Designing a Minibinder for a Bacteriophage T5 Orf172 DNA-Binding Domain-Containing Protein

A site that mixes charged and aromatic side chains poses a chemical problem: a binder must cover nonpolar surface without stripping charged groups of water and leaving them unpaired. The target, a bacteriophage T5 Orf172 DNA-binding domain-containing protein, presented such a site to a 63-residue helical minibinder. All structures and binding changes described here were computed, and none was measured.

Target sequence: MSKEQALPGPCTLCGGTVGARGDDSWRCASCGWRYGDVPDADLPLPRIDIVYYIRFDRRVKIGTSRRPRQRLASIRHDELLAFERGGRPVEQQRHREFASVREGGEWFTLTDDLRTHVDALRREGEPWLLYGRWLSNALRGLDAS

Starting binder: MEGLSAEELLALMKYLLDEIDYYMQQKAKAIAAGDEDEAFKADDIANKLHYKYFDAKRLYEAQ

Round 1. Swapping in Ile31→Val, in the binder's first helix, gave a weaker predicted binder. Both side chains rested against the target's Arg88, though valine offers one carbon less. Elsewhere, binder Lys57 lost its salt bridge to target Glu103, but the contacts did not reveal how the changes were linked. Isoleucine stayed.

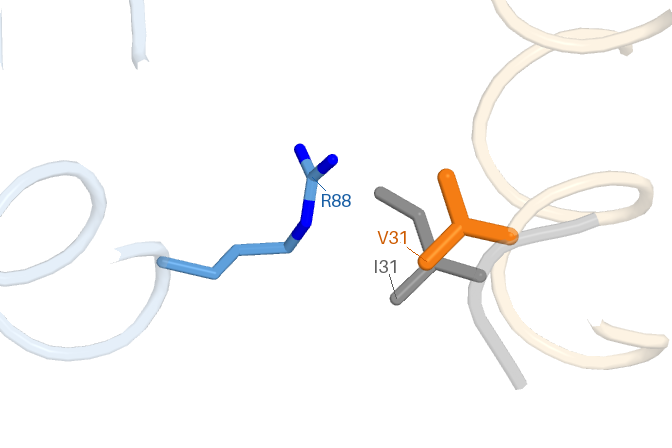
Ile31→Val beside target Arg88, with the old side chain in gray, the new one in orange and target residues in blue. The close-ups each come from a single predicted structure, whose polar contacts are dashed; the discussion ignores those that don't recur across predictions.

Round 2. Under Phe54→Leu, in the second helix, the modelled interaction was disfavoured. Phenylalanine had lain against the target's Phe56, Arg59 and Trp107, whereas leucine no longer reached Trp107. Binder His50 also lost its hold on target Gly104, and the Lys57 salt bridge disappeared. A branched aliphatic group seemed a poor substitute for a flat ring, and the edit was dropped.

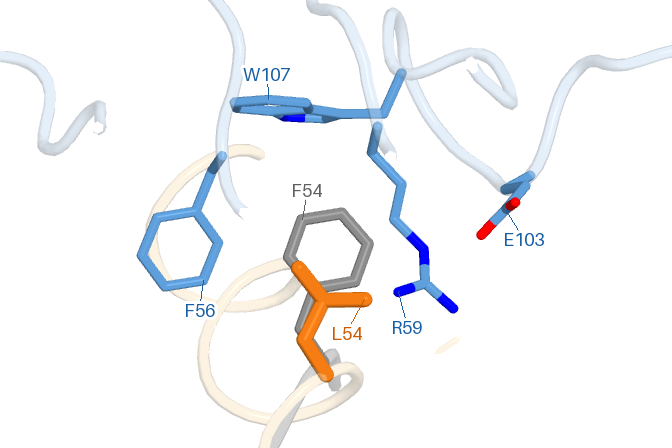
Phe54→Leu with target Phe56, Arg59, Glu103 and Trp107.

Round 3. Predicted binding with Asp44→Tyr, also in the second helix, worsened sharply. The aspartate had formed a salt bridge with target Arg71, and the variant could not be placed reliably on the target. Lost charge, added bulk or both could have been responsible. Aspartate was retained.

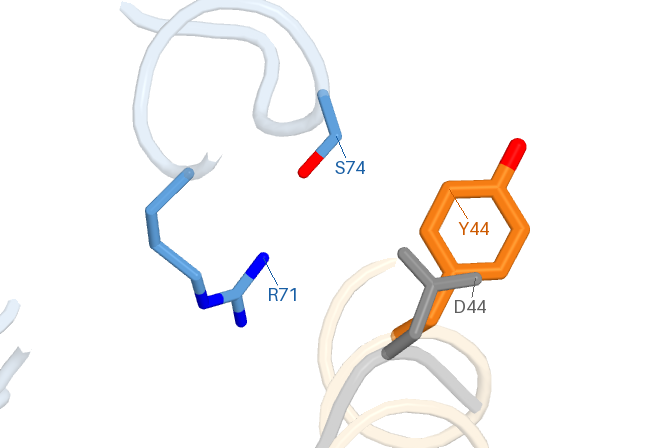
Asp44→Tyr near target Arg71 and Ser74.

Round 4. The first-helix variant Lys27→Ala showed a loss in computed affinity. Lysine had paired with target Glu106 while lying close to the positive Arg88. No dependable arrangement emerged for the alanine variant, but the result suggested that the attraction was worth more than relief from the repulsion. Lysine remained.

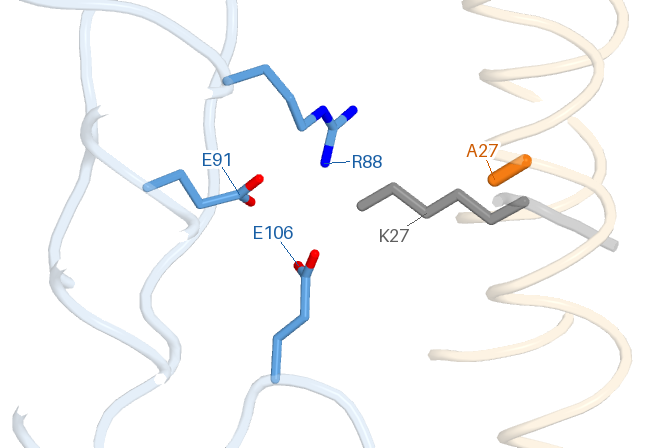
Lys27→Ala with target Arg88, Glu91 and Glu106.

Round 5. Introducing Glu36→Lys in the second helix brought a steep decline in predicted binding. Glutamate had made a salt bridge to Arg66 in a target loop. Reversing the charge presumably turned attraction into repulsion, although the variant's placement was too uncertain to show this. The edit was rejected.

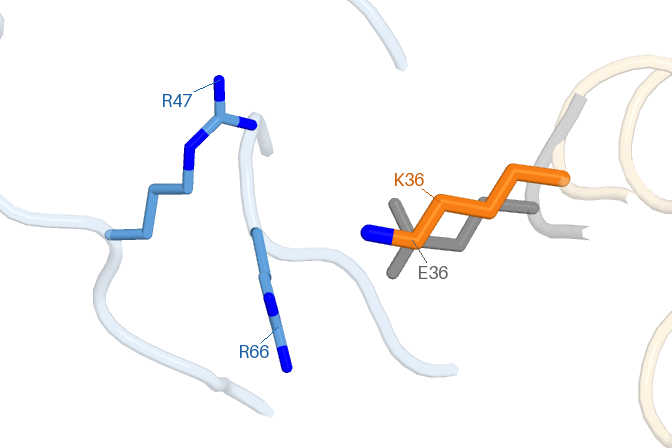
Glu36→Lys near target Arg47 and Arg66.

Round 6. With Phe54→Gln, the design ended up a much weaker predicted binder, and its position on the target was unresolved. A polar amide probably could not replace the ring's packing against target Phe56, Arg59 and Trp107. Leucine, which was at least nonpolar, had cost less. The starting sequence remained the best design so far.

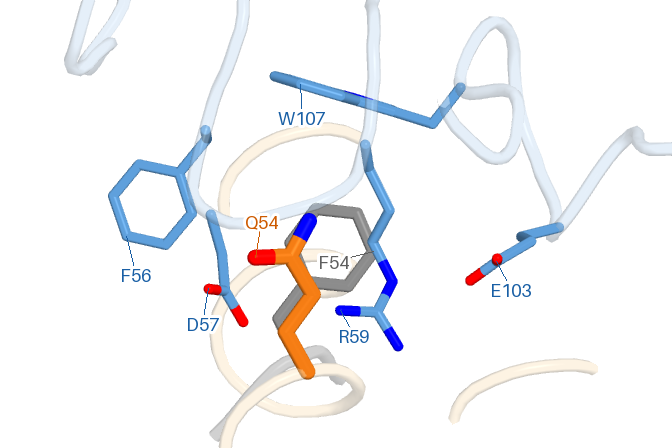
Phe54→Gln with target Phe56, Asp57, Arg59, Glu103 and Trp107.

Round 7. Under Lys57→Glu, late in the second helix, the computed interaction was disfavoured. Lysine had bridged to target Glu103 despite the nearby Arg59, and glutamate paired with Arg59 instead. However, binder Asn47 lost its hydrogen bond to target Lys61, and binder His50 lost its bond to the Gly104 backbone. The new ion pair apparently did not repay these losses, so lysine stayed.

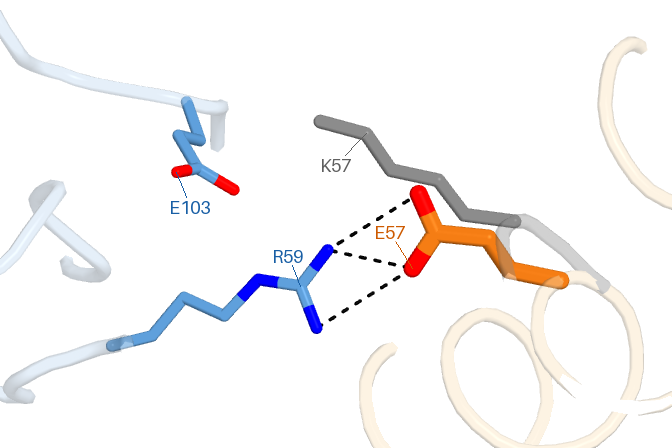
Lys57→Glu with target Arg59 and Glu103.

Round 8. Predicted binding with His50→Phe, in the second helix, improved greatly. Histidine had touched target Gly104 and Trp107 and hydrogen-bonded to the Gly104 backbone. Phenylalanine gave up that bond and lay against Arg59 and Trp107, while binder Phe54 exchanged its contact with Trp107 for one with target Asp57. A nonpolar ring costs less to remove from water than an imidazole, which may explain why it suited the tryptophan's surroundings. This became the best design so far.

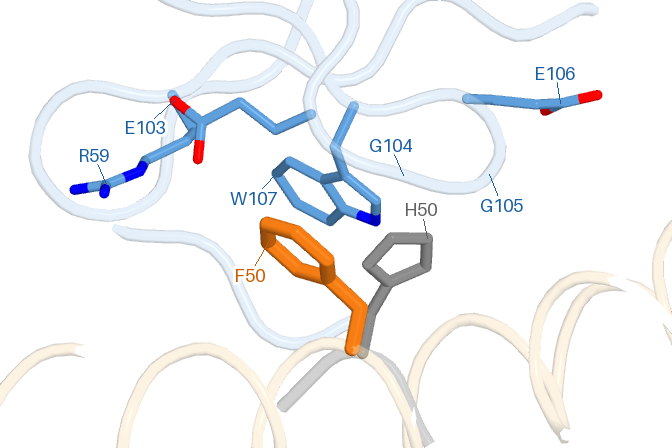
His50→Phe with target Arg59, Glu103, Gly104, Gly105, Glu106 and Trp107.

Round 9. Lys57→Glu, now combined with Phe50, again registered a loss in modelled affinity. The salt bridge once more switched from target Glu103 to Arg59. Binder Phe50 left Arg59 for Gly104 and Gly105, and binder Phe54 returned from Asp57 to Trp107. These shifts did not clearly explain the loss, but the repeated result argued against an acid here, and it was discarded.

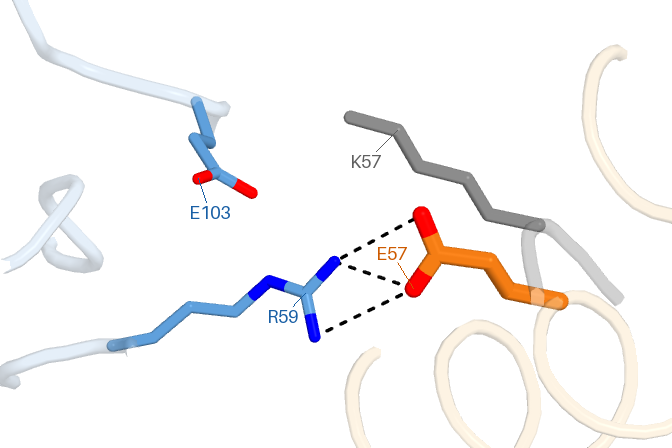
Lys57→Glu with target Arg59 and Glu103.

Round 10. Introducing Asp43→Phe in the second helix produced a large decline in predicted binding, with no trustworthy model of the complex. Aspartate had bridged the target's Lys61 and Arg71, despite the like charge of nearby Glu106. A neutral ring would presumably leave those basic groups without their shared counterion. The edit was set aside.

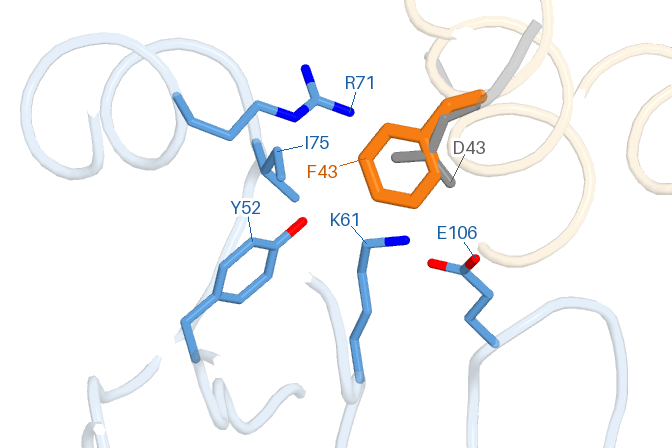
Asp43→Phe, laid onto the earlier design's pose, with target Tyr52, Lys61, Arg71, Ile75 and Glu106.

Round 11. Swapping in Tyr51→Glu, in the second helix, left a weaker predicted binder. Tyrosine had nestled against target Phe56, Arg76 and Trp107 and hydrogen-bonded to the Arg76 backbone. Glutamate kept only the packing on Arg76, without forming a salt bridge. A new ion pair between binder Glu36 and target Arg47 apparently could not make up the difference, and tyrosine was kept.

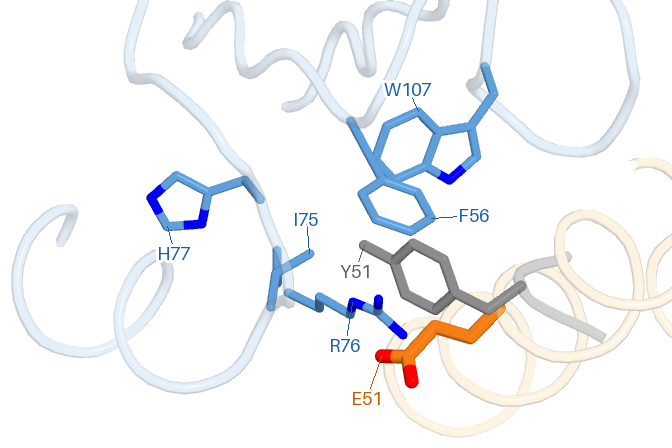
Tyr51→Glu with target Phe56, Ile75, Arg76, His77 and Trp107.

Round 12. Under Asp43→Leu, the modelled interaction was strongly disfavoured, and the binder's placement was again uncertain. Leucine is smaller than phenylalanine yet also fared badly, which pointed to the lost charge pairing with target Lys61 and Arg71 more than to ring bulk. Aspartate stayed.

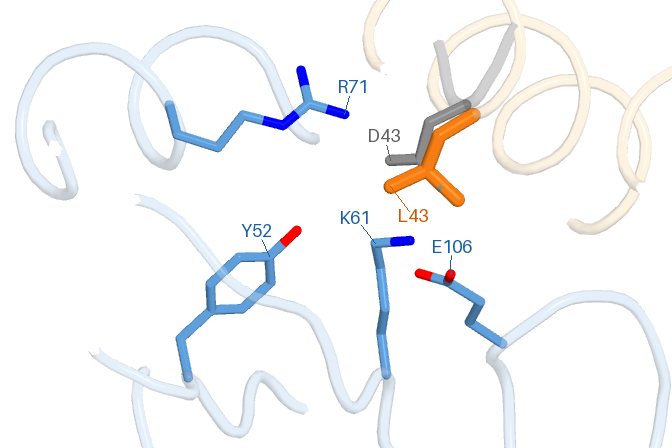
Asp43→Leu, laid onto the earlier design's pose, with target Tyr52, Lys61, Arg71 and Glu106.

Round 13. Computed binding with Phe54→Trp improved. The indole kept the contacts with target Phe56 and Arg59 and reached Trp107 in place of Asp57. Binder Phe50 moved from Arg59 to Gly104 and Gly105, and the Lys57 salt bridge to Glu103 was lost. Together with the leucine and glutamine results, this suggested that a broad aromatic face suited the patch. Trp54 joined Phe50 in the best design so far.

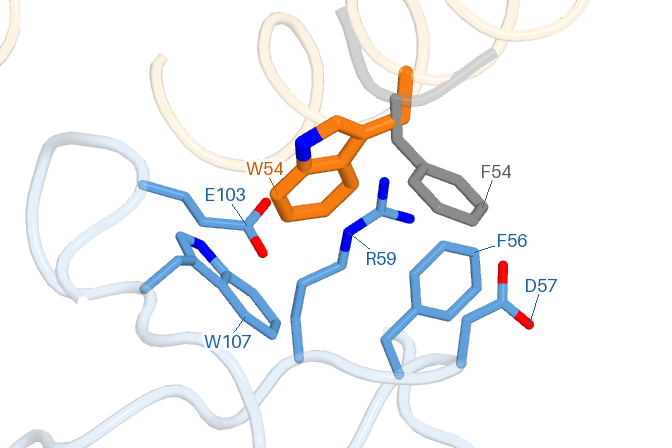
Phe54→Trp with target Phe56, Asp57, Arg59, Glu103 and Trp107.

Round 14. The second-helix variant Phe40→Asn showed a gain in predicted affinity. Old and new side chains both lay against target Arg71, so the contacts did not explain the gain. A small amide may simply have been easier to accommodate in these charged surroundings. Asn40 was carried forward.

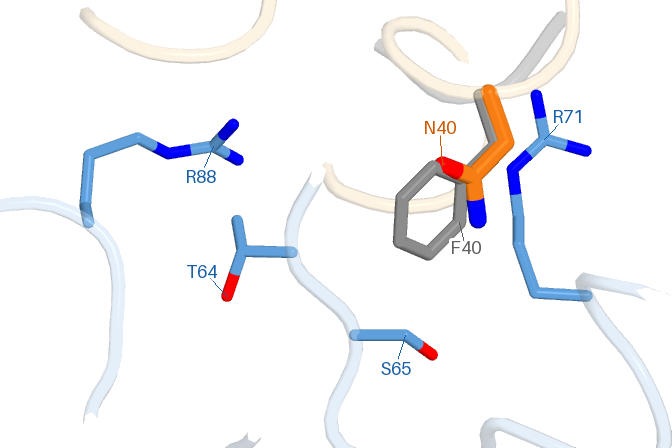
Phe40→Asn with target Thr64, Ser65, Arg71 and Arg88.

Round 15. Introducing Asp44→Asn led to a decline in modelled binding. The salt bridge to target Arg71 became a hydrogen bond, and binder Asn40 gained a hydrogen bond to the same arginine. Because asparagine nearly matches aspartate in shape, the result implicated the negative charge itself, consistent with the larger loss for tyrosine. The edit was not kept.

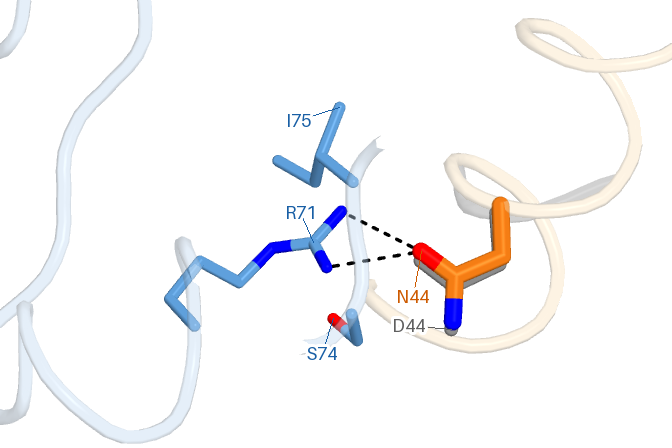
Asp44→Asn with target Arg71, Ser74 and Ile75.

Round 16. With Ile31→Val swapped in again, the variant was predicted to bind about as well as the best design so far. Valine preserved the contact with target Arg88. The earlier penalty therefore seemed to depend on the rest of the binder, but valine offered no advantage and isoleucine remained.

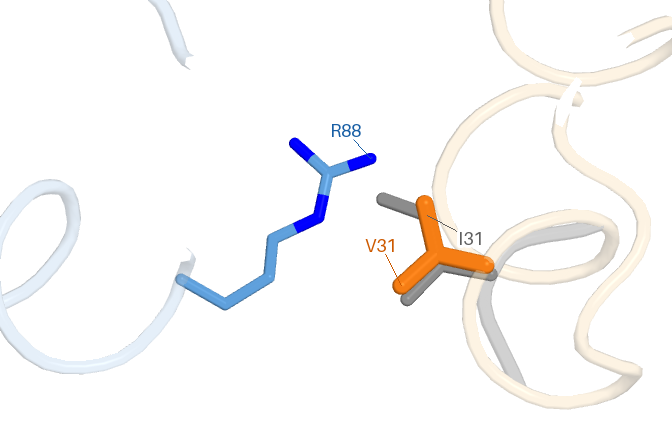
Ile31→Val beside target Arg88.

Round 17. Under Asn47→Val, in the second helix, the computed interaction was essentially unaffected. Asparagine had hydrogen-bonded to target Lys61 and Trp107, whereas valine only packed against them. Binder Asp44 gained a hydrogen bond to target Ser74, while binder Trp54 lost the one it had by then formed with Glu103. The gains and losses appeared to balance, and asparagine was retained.

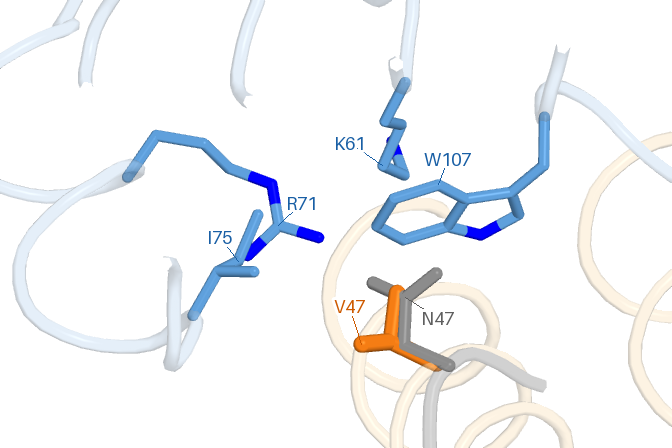
Asn47→Val with target Lys61, Arg71, Ile75 and Trp107.

The best design overall carried His50→Phe, Phe54→Trp and Phe40→Asn. It was predicted to bind far better than the starting design, and its interface was modelled with confidence.

Final binder: MEGLSAEELLALMKYLLDEIDYYMQQKAKAIAAGDEDEANKADDIANKLFYKYWDAKRLYEAQ

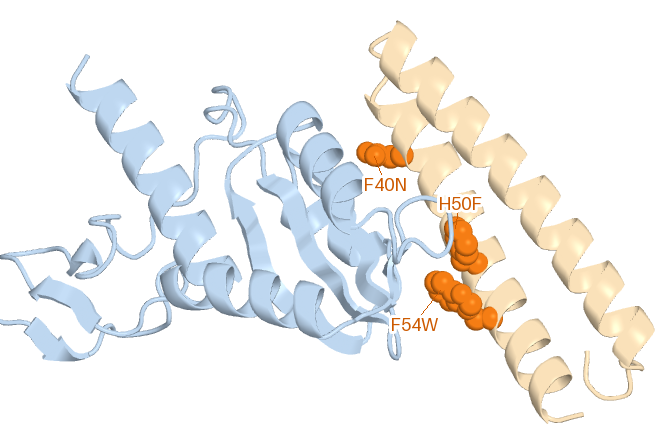
The whole final complex, with the target in pale blue, the binder in pale orange and the side chains that differ from the start as orange spheres.

The predictions favoured a binder whose second helix matched two distinct regions of the target. The basic region called for acids: binder Glu36 against Arg66, Asp43 between Lys61 and Arg71, and Asp44 against Arg71. The region around the target's Trp107, Phe56 and Arg59 called for aromatic rings, with phenylalanine at binder position 50, tyrosine at 51 and tryptophan at 54.

Around these, the models preferred asparagine to phenylalanine at binder position 40, lysine to alanine at 27, opposite target Glu106, and lysine to glutamate at 57. Position 47 accepted asparagine or valine, and isoleucine was the safer choice at 31. The changes to avoid, by these predictions, were neutralising or reversing the acids, replacing the rings at 51 and 54 with non-aromatic side chains, and giving up aromatic packing in the hope of gaining an ion pair.